Changing a minibinder against a Flavobacterium frigoris sensor protein

The target was a putative two-component system sensor protein from Flavobacterium frigoris.

Target sequence: MRYILYETDNKTVFLGKEINYIKNYIELQKLRLNNIENIFINIHGETRNKYMEPLLLISFIENAFKYGTDYKGVAYVKIKITITDAILDF

Starting binder: LRAYFDSLFDAIEVEEDEEDENTLRFTIRIRPGDDAKAILAAFDAALAELAKKRPNPRIELTIHLRLRA

Here is the predicted structure of the unmutated complex.
Amino acid sequence: MRYILYETDNKTVFLGKEINYIKNYIELQKLRLNNIENIFINIHGETRNKYMEPLLLISFIENAFKYGTDYKGVAYVKIKITITDAILDF
Amino acid sequence: LRAYFDSLFDAIEVEEDEEDENTLRFTIRIRPGDDAKAILAAFDAALAELAKKRPNPRIELTIHLRLRA
């Protein structure tokens, strides 16, 4: 009985969905900020059939904007995300 | 226990730009089996601490995701 409760709390999300969420978040930041000349995002790698913890990757991005944006709405945030396959090497 | 802490230390690298002390470069590595929530918490703490000395930090963030297909 107790083991079932822990399993229901461990969800993952499709990586492509998390990536799209990040892209949308950044576009919204560009709409609300006053100077966006130094906002860059670069995402490399295959997202098919990959899964990760929900809201994890976006949280890194949110923190970068929290500290990389001043009170006047000027932002300097450069983000690079590289996605690679785990190698089978034992 | 030590392998877990070593993995966390290897997961986050911070580099200051030699020509612009306001520029902070973070490299985050997340691999299968890592405690990614712990890595996120460590990144948040490091960023908050380093930002105390810099009124307008310039953030460069590289995230390497190594995931099983």

Every structure and binding outcome here was computed, and none was measured.

1. F43I/L61Q/I63E/A69N moved predicted binding downward. Binder Leu61 and Ile63 had rested against target Phe60; their polar replacements kept the backbone hydrogen bonds to the target's strand but lost that packing. Burying polar groups probably cost more than the new hydrogen bonds repaid. The starting design remained the parent, the best design so far and the basis for the next mutant.

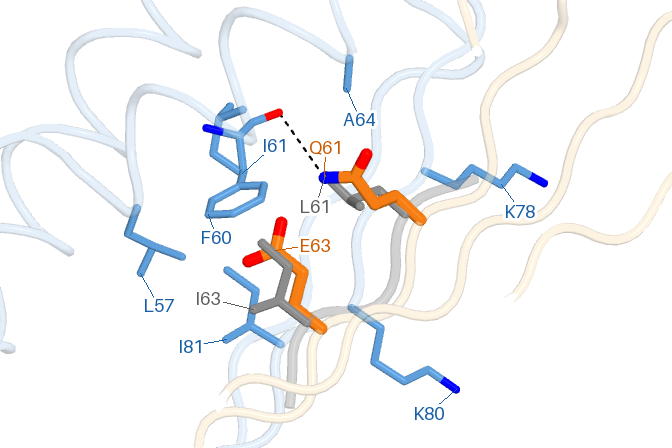
I63E and L61Q near target Phe60 and Ile81, with old side chains gray, new ones orange and target residues blue. The close-ups each come from a single predicted structure, whose polar contacts are dashed; only those that persist from model to model count as bonds in the text.

2. With F43M/I59F/E60Y/L61I, predicted affinity worsened. Binder Phe59 reached target Tyr67 and Gly68, but Met43 lost target Asn63, and Tyr60 lacked the glutamate's hydrogen bond to target Tyr76. These losses may have outweighed the added packing.

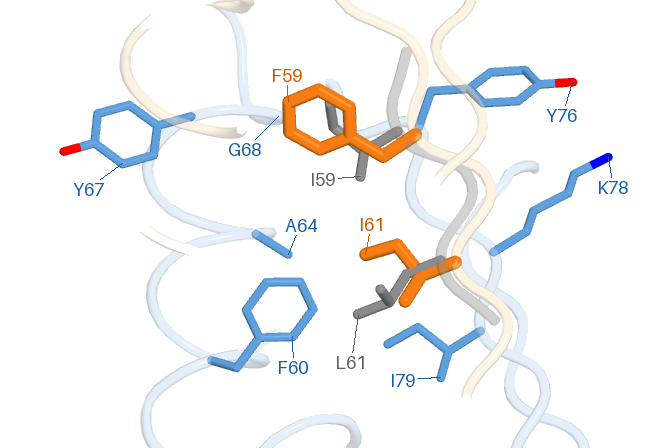
I59F and L61I beside target Phe60, Tyr67 and Ile79.

3. The L47F/A51F/H64R/L67S mutant showed reduced binding in the prediction. Both new rings on the binder's helix met target Tyr67, and binder Ser67 preserved the leucine's main contacts. Binder Leu40 slipped off target Leu56, but the contacts did not clearly explain the decline.

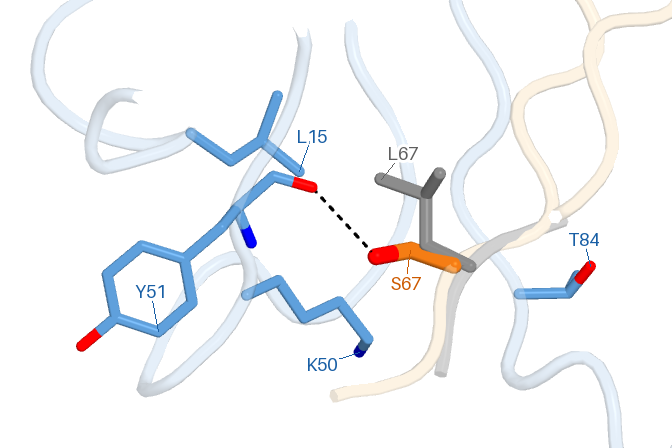
L67S near target Leu15, Lys50 and Thr84.

4. For A36P/K37R/K53P/R66K, the predicted outcome was essentially no change in affinity. On the binder's helix, Arg37 added a salt bridge to target Glu53 and a hydrogen bond to the backbone of target Pro54. Competition from water may have limited their value. The parent was kept.

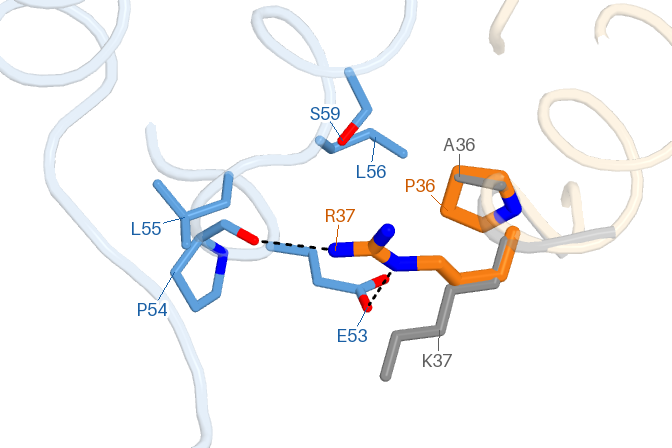
K37R and A36P beside target Glu53, Pro54 and Leu56.

5. Modelled binding of D44N/A48L/L61P/L67I was on a par with the parent, which stayed in place. Proline has no backbone NH to donate, and binder Pro61 lost the pairing with target Lys78. New contacts from binder Asn44 to target Asn63 and binder Ile67 to target Leu15 perhaps compensated.

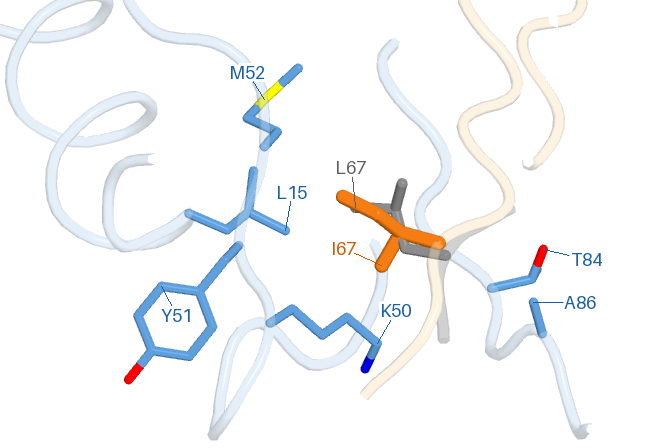
L67I among target Leu15, Lys50 and Met52.

6. The predicted grip of P32F/A48L/A51F/R58N neither tightened nor loosened. The larger binder residues Leu48 and Phe51 touched target Tyr67, as the alanines had, while Phe32 in the binder's loop left target Ala86. Extra bulk brought no evident benefit and was not carried forward.

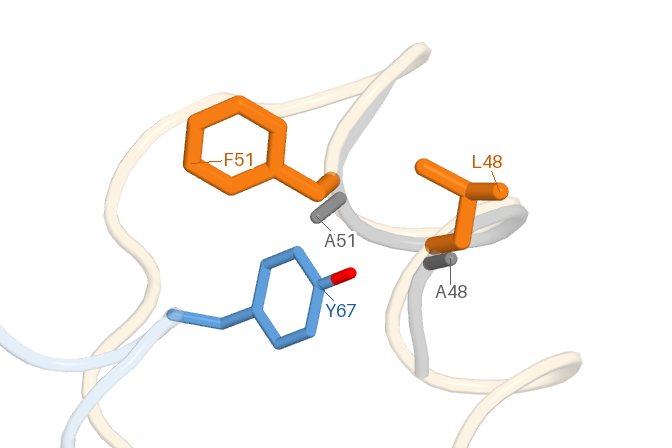
A51F and A48L beside target Tyr67.

7. L40D/F43D/R58Y/A69E sent predicted binding sharply downward. Binder Leu40 had nestled against target Leu56, Ser59 and Phe60, whereas Asp40 only grazed that helix. Binder Asp43 hydrogen-bonded to target Asn63, but placing carboxylates against a hydrophobic patch probably carried a heavy cost in shedding water.

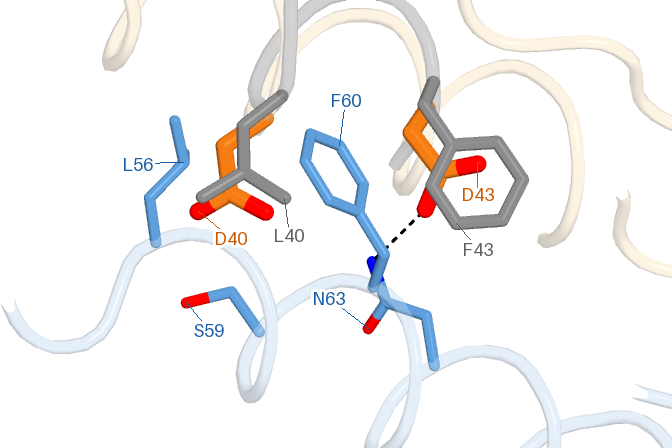
L40D and F43D facing target Leu56, Ser59, Phe60 and Asn63.

8. With L40I/P57K/L65V/R68E, computed affinity worsened. Binder Val65 held its backbone hydrogen bonds but lost the leucine's packing against target Met52, Leu57 and Ile83, suggesting that it was too short. Binder Lys57 also gave up most of the proline's contact with target Tyr67.

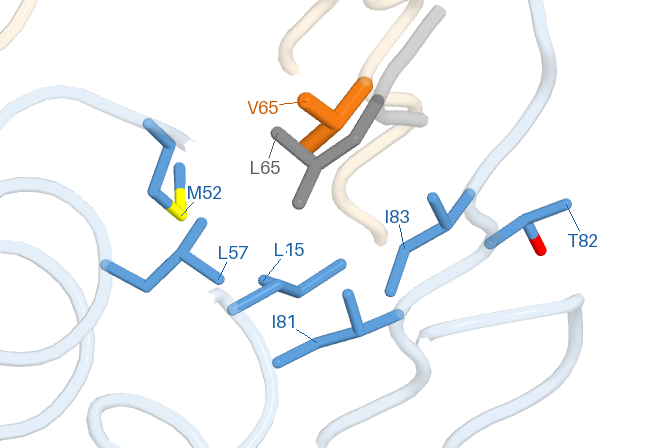
L65V near target Met52, Leu57 and Ile83.

9. The A36P/L47I/R58K/H64D mutant showed roughly unchanged predicted binding and was not adopted. Binder Ile47 retained target Tyr67, although both it and binder Phe43 lost contact with target Asn63. Packing against that polar residue therefore appeared dispensable here.

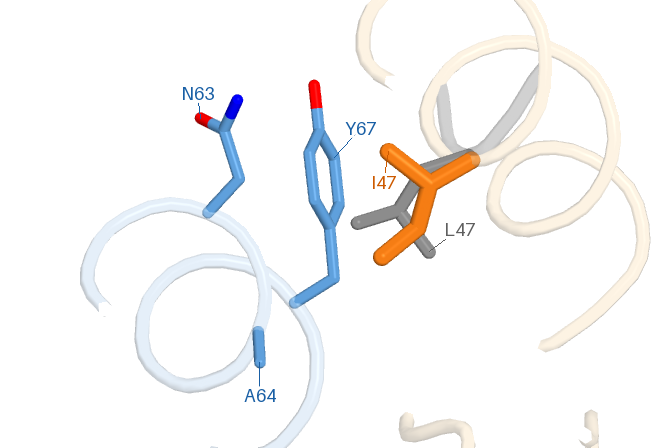
L47I beside target Asn63, Ala64 and Tyr67.

10. For L40Q/D44Q/P57M/I63W, the prediction was a loss of affinity. Trp63 on the binder's strand reached additional target residues, Ile61, Ile79 and Ile81, yet binder Ile30 and Leu61 came away from target Phe60. The large ring may have disturbed its neighbours, though polar binder Gln40, which lost target Leu56, could equally have been responsible.

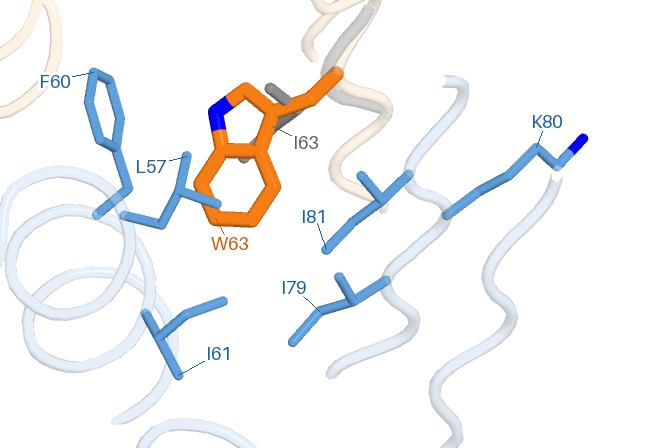
I63W among target Leu57, Phe60, Ile61, Ile79 and Ile81.

11. Modelled binding of A36I/L40S/E60R/L67E fell below that of the parent. Binder Ser40 hydrogen-bonded to target Ser59 but no longer reached target Leu56, and binder Arg60 lost the bond to target Tyr76. A small polar group was probably a poor exchange for leucine's hydrophobic surface.

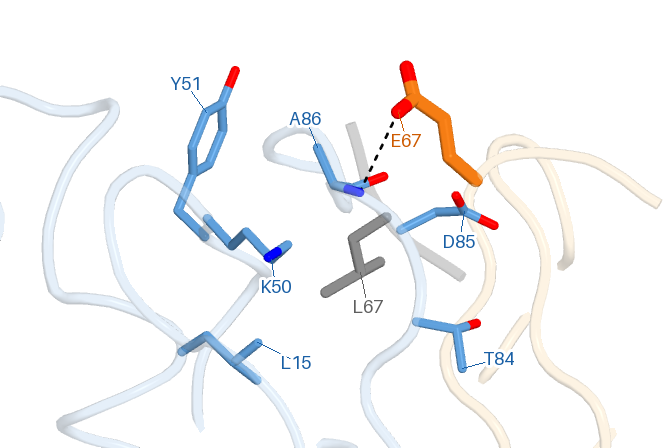
L67E near target Lys50, Asp85 and Ala86.

12. The predicted grip of P57V/I59V/L67A/R68A held about steady, leaving the parent unchanged. Binder Val59 and Ala67 preserved their predecessors' main contacts, and Ala68 added a backbone hydrogen bond to target Tyr51. The ends of the binder's strand seemed to tolerate smaller side chains.

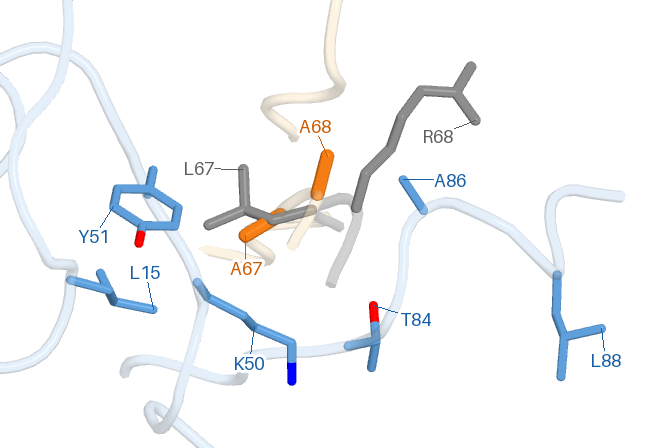
L67A and R68A near target Lys50, Tyr51 and Ala86.

13. K37R/R58K/I63L/A69N moved predicted binding upward, and this mutant became the parent. Binder Leu63 kept target Phe60 and exchanged target Leu57 for Ile81. Binder Arg37 formed a salt bridge with target Glu53, and Asn69 hydrogen-bonded to target Lys50. Only I63L had not already appeared in a neutral or losing mutant, making leucine's fit a plausible but unisolated cause.

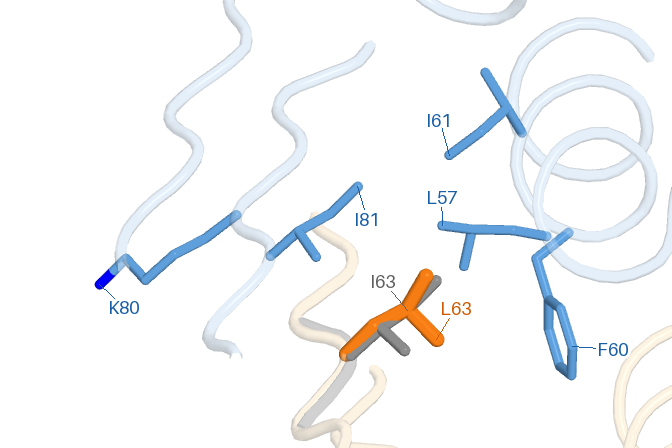
I63L among target Leu57, Phe60 and Ile81.

14. With F43W/A51L/L63V/L65S, predicted affinity worsened relative to the new parent. Binder Val63 no longer reached target Phe60, and Ser65 lost the packing against target Leu57 and Ile81. Their backbone hydrogen bonds survived, suggesting that strand pairing needed support from sufficiently long hydrophobic side chains.

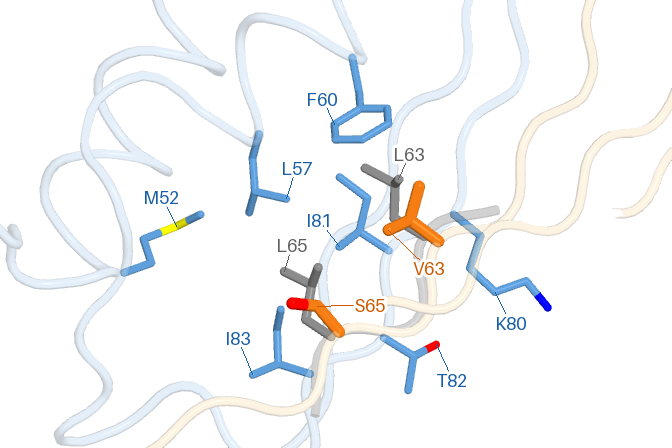
L63V and L65S facing target Leu57, Phe60 and Ile81.

15. The P32I/R37A/R66Y/R68Y mutant showed about the same computed binding and was set aside. Binder Ala37 lost all the arginine's contacts, while the tyrosines lay against target Thr84, Ala86 and Leu88. Either the salt bridge mattered little, in keeping with mutant 4, or the new packing offset its removal.

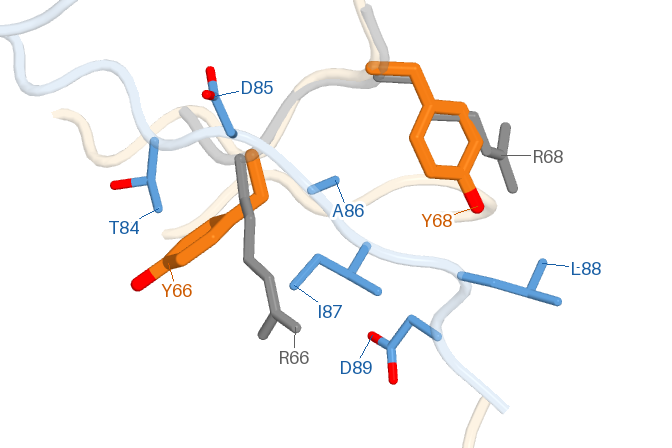
R68Y and R66Y beside target Thr84, Ala86 and Leu88.

16. For T23L/D44Q/R66D/R68P, the predicted outcome was a gain of affinity, and all four substitutions were kept. Both arginines had only brushed the target. Now binder Asp66 hydrogen-bonded to target Thr84 and the backbone of target Ala86, while Pro68 rested on target Leu88. On another binder strand, Leu23 made a new contact with target Tyr76, and on the helix Gln44 stayed against target Asn63. Putting underused positions to work probably helped, although no single substitution could be credited.

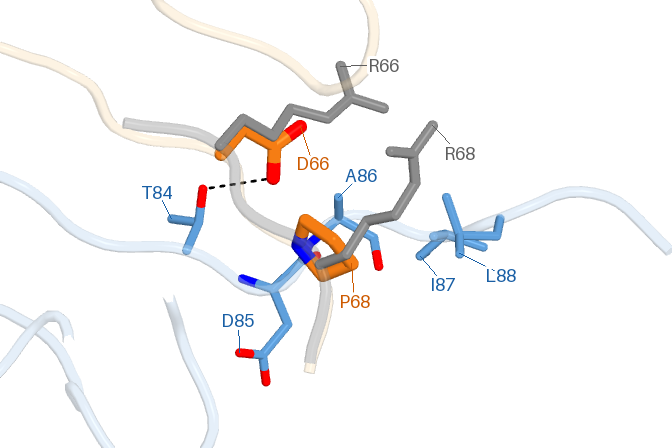
R66D and R68P beside target Thr84, Ala86 and Leu88.

The best design by predicted binding was mutant 16, which carried T23L/K37R/D44Q/R58K/I63L/R66D/R68P/A69N relative to the start.

Final binder: LRAYFDSLFDAIEVEEDEEDENLLRFTIRIRPGDDARAILAAFQAALAELAKKRPNPKIELTLHLDLPN

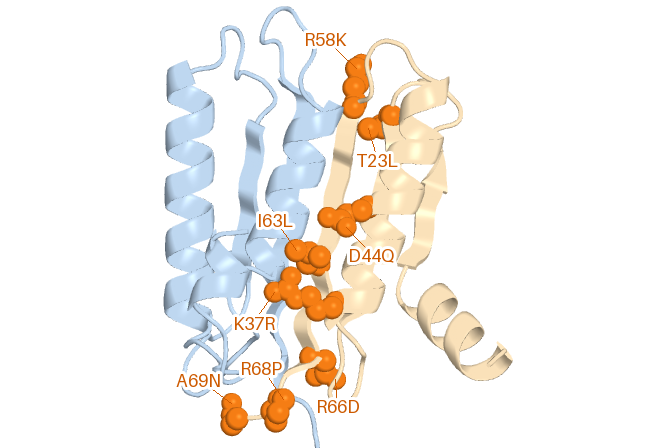
The final complex, with the target pale blue, the binder pale orange and side chains that differ from the start as orange spheres.

The predictions favored a binder that paired its strand, through positions 59, 61, 63, 65 and 67, with the target backbone from Tyr76 to Ala86, and that surrounded target Phe60 with hydrophobic side chains. Binder Leu40 and Phe43 on the helix, with Leu63 and Leu65 on the strand, appeared to carry the hydrophobic core of the interface. Every mutant that replaced binder Leu40, Phe43 or Leu65 lost predicted affinity, although each also contained other substitutions.

Around that core, the favored combination placed binder Leu23 against target Tyr76, a short hydrogen-bond acceptor, Asp66, beside target Thr84, and nonpolar Pro68 against target Leu88. Extra bulk at binder positions 48 and 51 and the salt bridge from position 37 showed no clear benefit. The predictions argued against polar residues at binder positions 40, 63 and 65, valine at 63 or 65, tryptophan at 63 and, most strongly, aspartates at 40 and 43 together.